The target is a Flavobacterium outer membrane protein with a beta-barrel domain.

Target sequence (residues written without a prefix): MKKIILTALAVCAFGFTNAQSHQKGDMQVNIMGGLLMGSATSQGDAAGSPKEKFSATGAQFGANFQYGLAESFSAGIGLEVGTAILSPKDNTYNSTSTDISTFKFNVSGRYYFLNKEKFNIYAGPSIGYTSGKDTSSAVLGSISSTTKYSGLNFGVNAGCNYFFNDHVGIIVNLGYEGNGLKSTTSEAGYPDETGKSAVSGVKVMGGLALKF

Starting antibody Fv (heavy chain H:, light chain L:, each numbered sequentially): VH: EVKLHQSGAELVNPGASVKISCKAPGYDIRGDYIEWVKQRPGHGLEWIGEIRPRSGNTNYNEKFKDKATFTADTSSNTAYMQLSSLTSDDSAVYYCAKEGFVYWGQGTTVTVSS VL: DIELTQSPSSMYASLGERVTITCKASQDVDDLLNWFQQKPGKSPKTLIYHADKLLDGVPSRFSGSGSGQDYSLIISSLEFEDMGIYYCLQQDKYPRTFGGGTKLELK

All structures and binding outcomes here are computed predictions, not measurements.

## Candidate 1

Q: Would swapping the starting design, our first reference, for the H:R30W, L:H50Y, L:R96W variant improve binding?

A: No, a large predicted setback. In the reference, H:R30 forms a salt bridge with E187, L:H50 hydrogen-bonds to the S49 backbone, and L:R96 grazes P50. Three larger aromatics may fit these loops poorly, but the variant yields no reliable model to check.

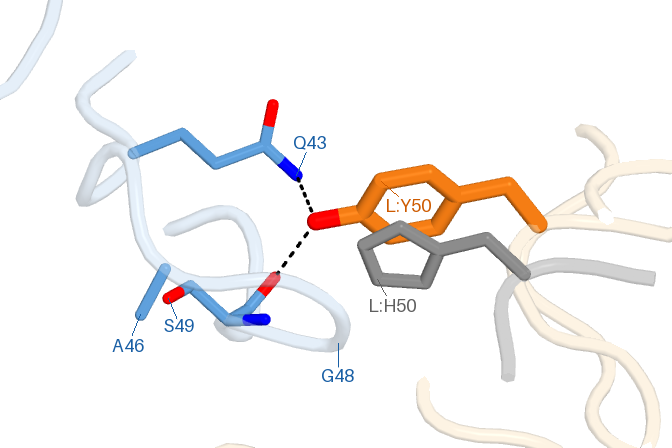
L:H50Y near Q43, G48 and S49, with the old side chain gray, the new one orange and target residues blue. Dashes in these pictures mark polar contacts in a single prediction; the discussion ignores those that don't recur across predictions.

## Candidate 2

Q: Verdict on H:R52Y with H:R54S?

A: Strongly detrimental, by prediction. These CDR-H2 arginines pair with E52 and with E187 and E193, respectively. The new pose is uncertain, but losing two positive charges beside acidic residues is a plausible cause.

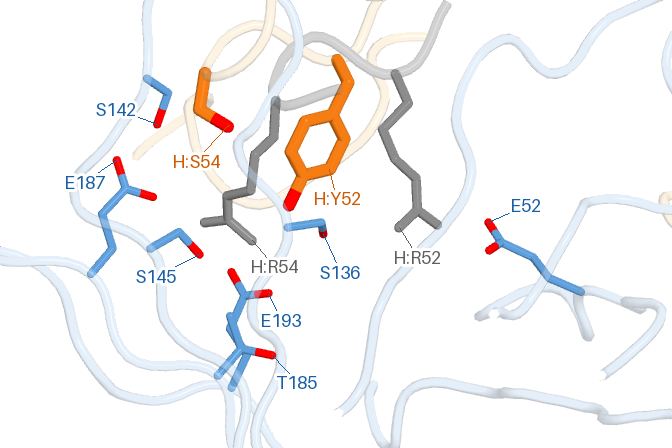
H:R52Y and H:R54S near E52, E187 and E193.

## Candidate 3

Q: Would you keep or drop the L:H50F, L:L55I variant?

A: Drop it; predicted binding suffers badly, and no clear pose emerges. L:L55 had no stable contact, so suspicion falls on L:H50F: phenylalanine cannot make histidine's hydrogen bond to the S49 backbone.

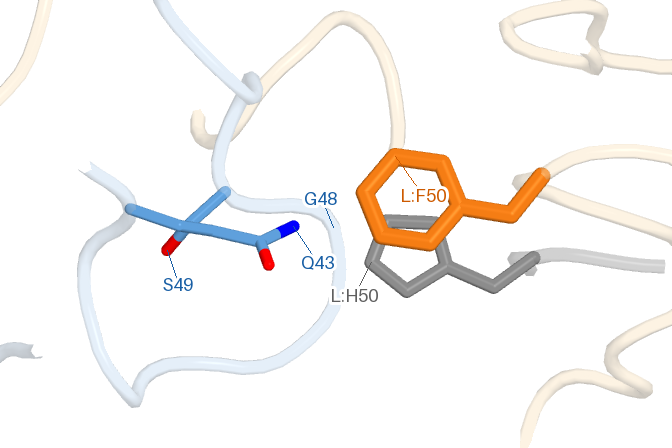
L:H50F near Q43, G48 and S49.

## Candidate 4

Q: Is H:G56L with L:L55Y deleterious to binding?

A: No, it is predicted to be neutral. Both positions had little or no contact. H:L56 now rests on V139 and L:Y55 on A47, without evident benefit, so the reference stays.

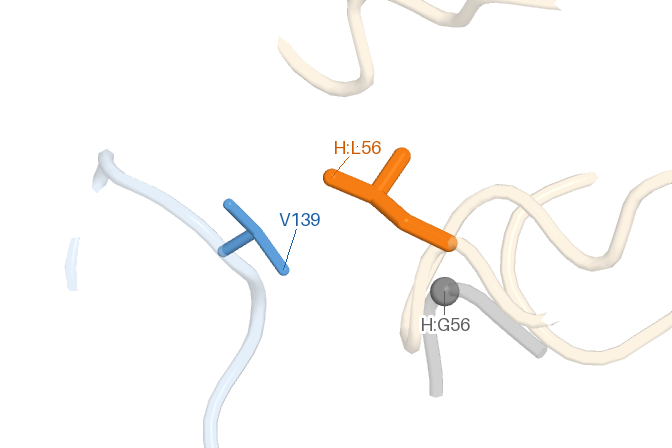
H:G56L beside V139.

## Candidate 5

Q: Is H:N57D with L:L32E a neutral change?

A: No, it is predicted to be beneficial, and becomes the reference. H:D57 preserves the hydrogen bond to T96. In CDR-L1, leucine only brushed K51, whereas L:E32 packs against P50 and K51 and hydrogen-bonds to Q43 and the K51 backbone. This polar reach probably helps, though neither mutation is tested alone.

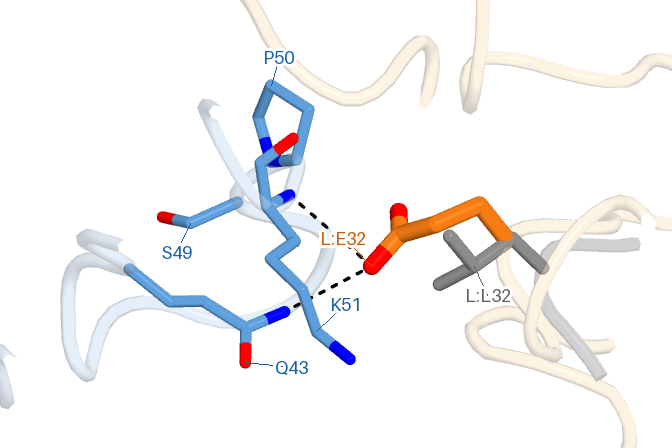
L:L32E near Q43, P50 and K51.

## Candidate 6

Q: What happens to affinity when H:R52H and L:L55G are introduced?

A: Predicted affinity holds steady, and the reference stays. The salt bridge from H:R52 to E52 disappears, as does a faint touch from L:L55 on A47. Either that bridge is dispensable or new contacts compensate, such as H:W47 against Y93.

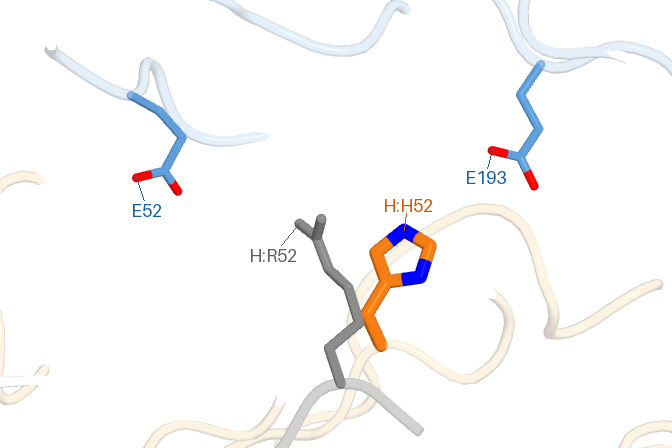
H:R52H near E52 and E193.

## Candidate 7

Q: Would replacing the reference with the H:R30K, L:Q91G variant improve binding?

A: No, a predicted setback. The pose moves, and H:K30 meets E193 instead of holding E187 and Y190 as arginine did. In CDR-L3, glycine forfeits glutamine's hydrogen bond to the G48 backbone and its packing on P50. Either loss could matter.

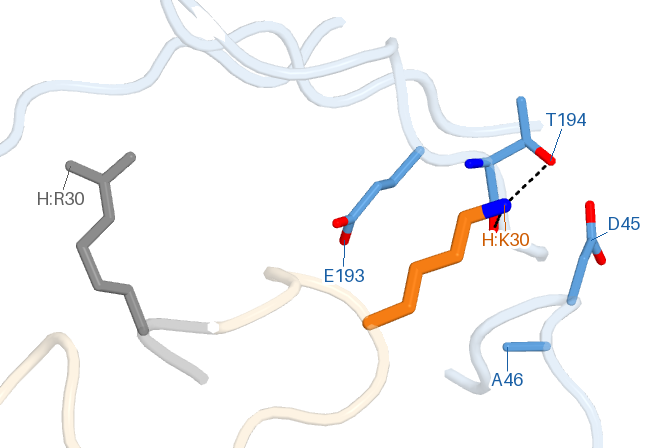
H:R30K near D45, A46 and E193, with the old binder overlaid on the new pose.

## Candidate 8

Q: Verdict on H:R54V, H:G100S and L:R96Q?

A: Predicted to be highly detrimental, with no dependable pose. In this reference, H:R54 only skims E187, E193 and their neighbours, while H:G100 and L:R96 graze P50. Such light contacts do not explain the result, though removing two positive charges may contribute.

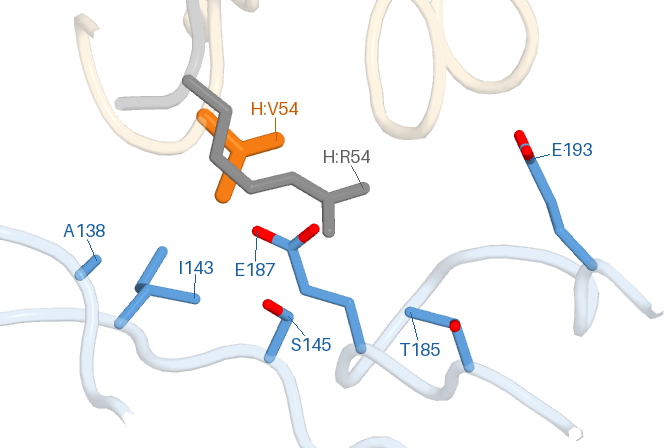
H:R54V near S145, T185, E187 and E193.

## Candidate 9

Q: Keep or drop H:N59S with H:G100Y and L:R96M?

A: Drop it; modelled binding suffers. H:S59 loses asparagine's hydrogen bond to the N94 backbone. From formerly marginal positions, H:Y100 packs along G48 to P50, and both it and L:M96 reach Y93. The pose shifts, suggesting that the added bulk displaces the binder.

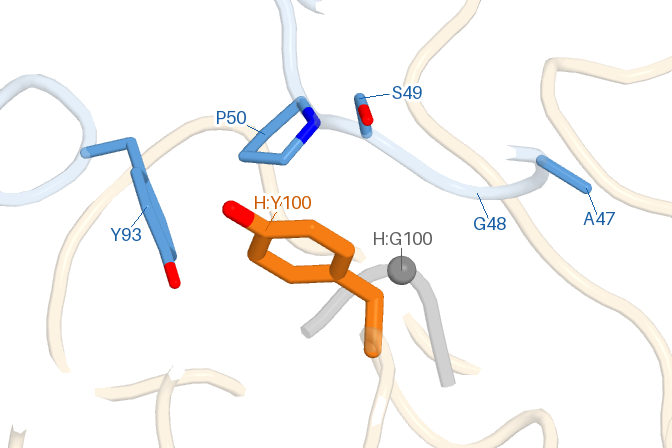
H:G100Y near G48, S49, P50 and Y93.

## Candidate 10

Q: Is the combination of H:R54G, H:D57E and L:D92T deleterious?

A: Yes, severely so in the prediction. The longer H:E57 loses the hydrogen bond to T96, uncharged L:T92 loses the salt bridge to K53, and H:G54 no longer reaches E187 or E193. The blame cannot be divided among them.

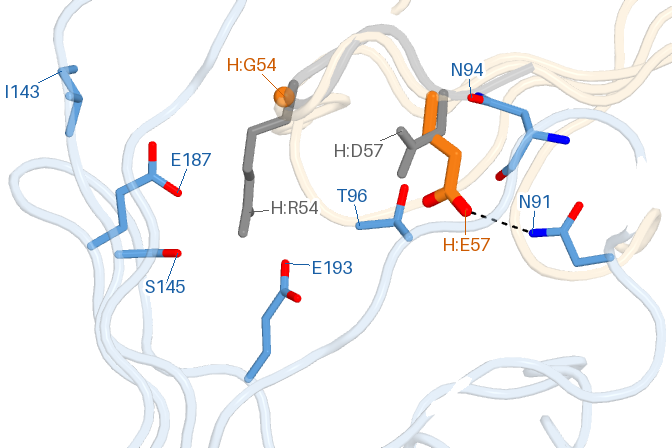
H:R54G and H:D57E near T96, E187 and E193.

## Candidate 11

Q: Is H:N59Y with L:E32D neutral as far as binding goes?

A: No, it is predicted to be very detrimental. H:Y59 trades the hydrogen bond to the N94 backbone for packing on N91 and Y93. L:D32 still bonds to the K51 backbone but loses Q43 and the packing on P50 and K51. Aspartate may simply be too short.

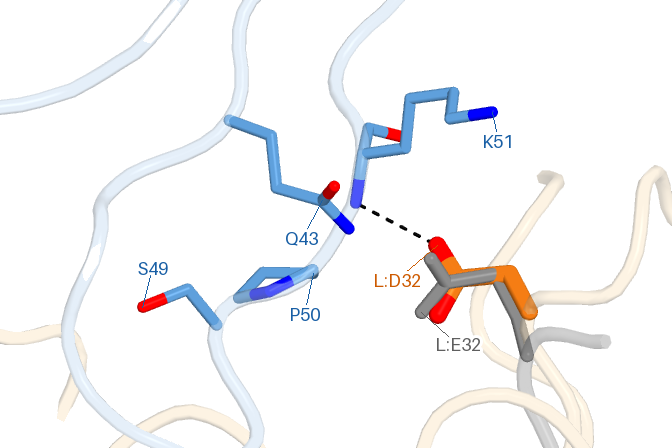
L:E32D near Q43, P50 and K51.

## Candidate 12

Q: How does affinity respond to H:D28T with L:D30G?

A: Predicted affinity rises, making this the reference. H:T28 still packs on Y190, while L:G30 gives up salt bridges to K51 and K53. Elsewhere, H:D57 and H:T58 add hydrogen bonds to the T96 and N94 backbones. These gains, or less negative charge near the acidic E193, may outweigh the lost bridges.

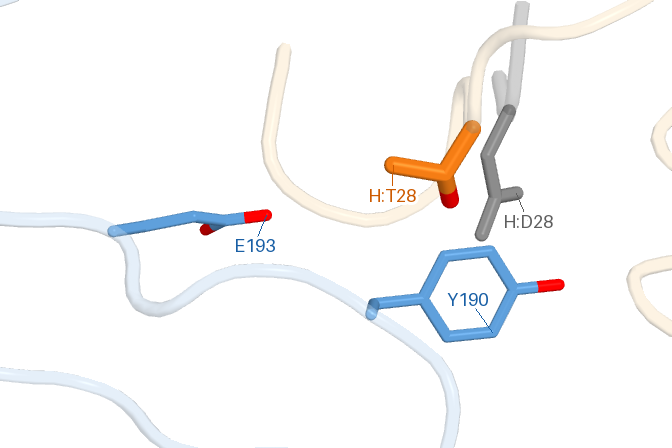
H:D28T near Y190 and E193.

## Candidate 13

Q: Would the H:R52E, L:E32L variant improve on the reference?

A: No, a major predicted setback. H:R52E places an acid where arginine paired with the target's E52, inviting repulsion. L:L32 still packs on K51 but cannot supply glutamate's hydrogen bonds. The binder repositions, and H:R30 loses E187 and Y190.

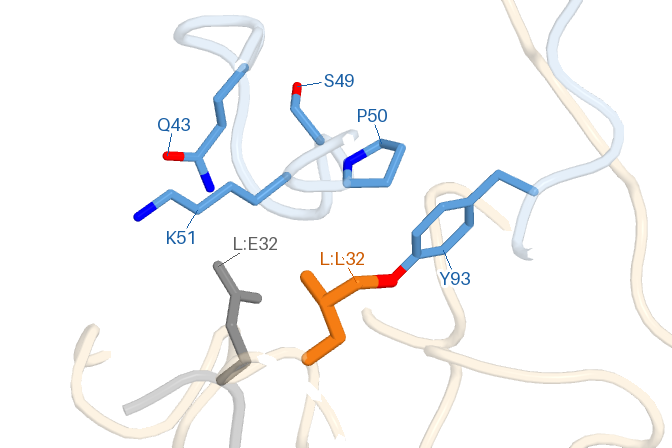
L:E32L near Q43, P50 and K51.

## Candidate 14

Q: Verdict on H:R30K with H:D57K?

A: Detrimental, as modelled. H:K30 retains the E187 salt bridge but loses I143 and Y190, perhaps for lack of arginine's broad, flat tip. H:K57 leaves S95 and T96 to pair with E52, and H:T58 loses its backbone bond to N94. The new salt bridge apparently cannot compensate.

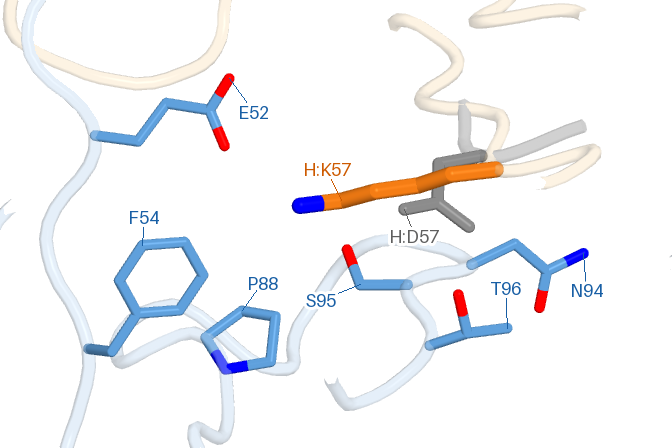
H:D57K near E52, N94, S95 and T96.

## Candidate 15

Q: Would you keep or drop H:G31D with H:G56V and L:D92Y?

A: Drop it; predicted binding falls sharply and the pose is unresolved. H:G31D puts an acid where glycine brushed E193, and L:D92Y removes the charge that paired with K53. Both are plausible causes. H:G56 had no lasting contact.

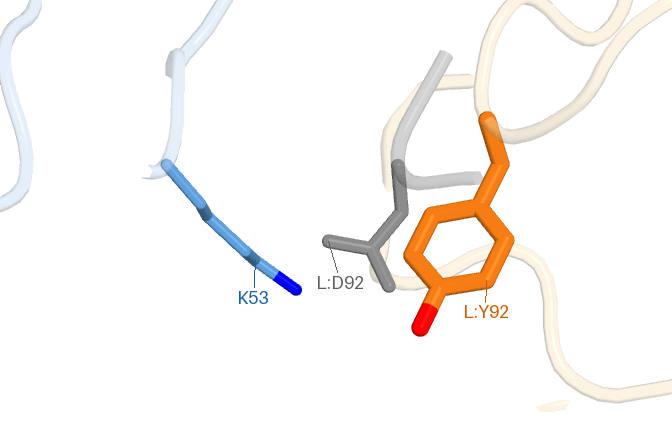
L:D92Y beside K53.

## Candidate 16

Q: Are H:T58V, H:G100A and L:Y49W together deleterious?

A: Yes, the predicted loss is large. H:V58 loses the backbone bond to N94. H:A100 presses on G48 and P50, which glycine only grazed, and the framework residue L:W49 covers A47 and G48 as tyrosine did. Extra bulk against this loop may drive the accompanying pose shift, which separates H:R30 from E187 and Y190.

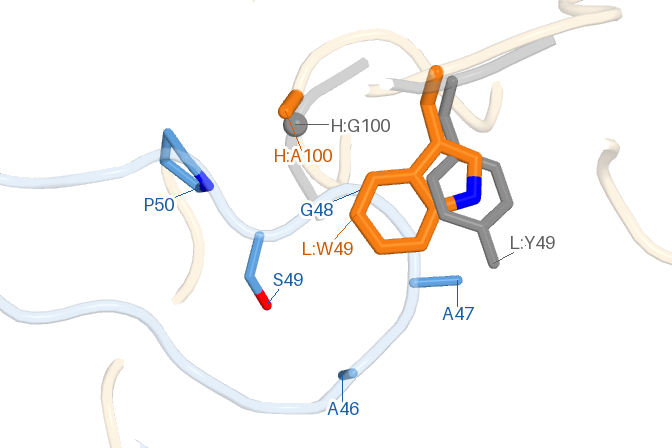
L:Y49W and H:G100A near A47, G48 and P50.

## Candidate 17

Q: Is the set H:Y33F, H:V102I and L:L55H a neutral change?

A: No, it is predicted to be beneficial, and becomes the reference. In CDR-H3, H:I102 packs on G48, which valine scarcely reached, and H:E99 gains a hydrogen bond to the A47 backbone. H:F33 only brushes E52, like the tyrosine before it, and L:H55 loses a faint touch on A47. A closer CDR-H3 fit is plausible, but no mutation is isolated.

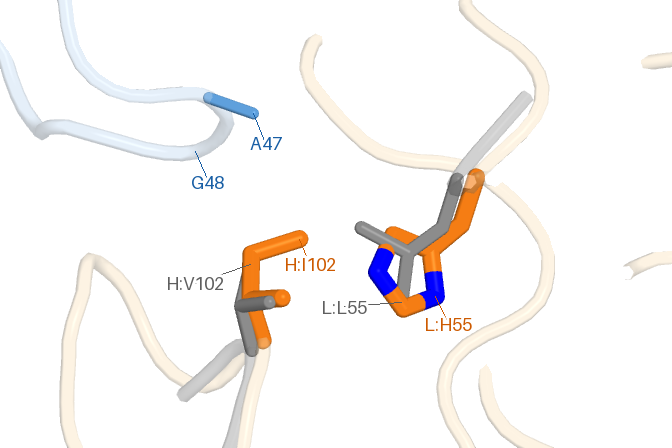
H:V102I and L:L55H near A47 and G48.

## What this target wants

Candidate 17 is the best design overall, with a confidently modelled interface and far better predicted binding than the start. It carries H:D28T, H:Y33F, H:N57D, H:V102I, L:D30G, L:L32E and L:L55H.

Final sequence: VH: EVKLHQSGAELVNPGASVKISCKAPGYTIRGDFIEWVKQRPGHGLEWIGEIRPRSGDTNYNEKFKDKATFTADTSSNTAYMQLSSLTSDDSAVYYCAKEGFIYWGQGTTVTVSS VL: DIELTQSPSSMYASLGERVTITCKASQDVGDELNWFQQKPGKSPKTLIYHADKLHDGVPSRFSGSGSGQDYSLIISSLEFEDMGIYYCLQQDKYPRTFGGGTKLELK

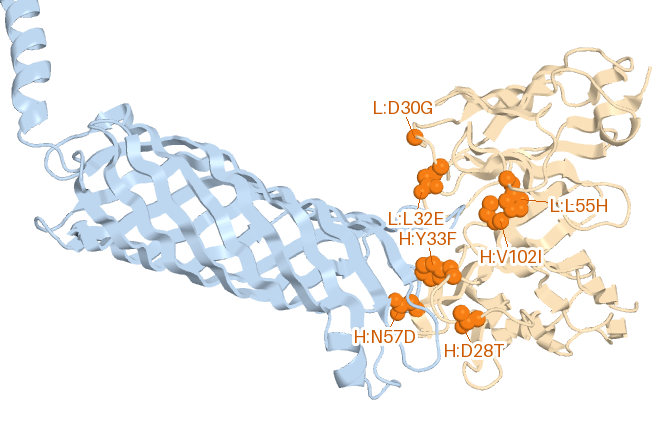
The final complex, with the target pale blue, the binder pale orange and the side chains changed from the start as orange spheres.

Because the mutations came in groups, preferences at single positions are inferences.

Along the A46 to K51 loop, the predictions favor close packing and hydrogen bonds to the target's backbone. L:H50, L:Q91, H:E99 and a full-length glutamate at L:32 supply the bonds, while L:Y49 and H:I102 pack. Just beyond the loop, an aspartate at L:92 pairs with K53.

At E187, Y190 and E193, they favor arginines at H:30 and H:54, with an uncharged threonine at H:28. Along T92 to T96, they favor a short acid at H:57, backbone bonds from H:T58 and H:Y60, and asparagine kept at H:59.

The predictions disfavor enlarging H:G100, replacing L:H50 with phenylalanine or tyrosine, substituting lysine at H:30, and adding acids at H:31 or H:52. L:55 tolerates varied side chains. Salt bridges are not all essential: those from L:D30 and H:R52 can be lost without a net predicted cost.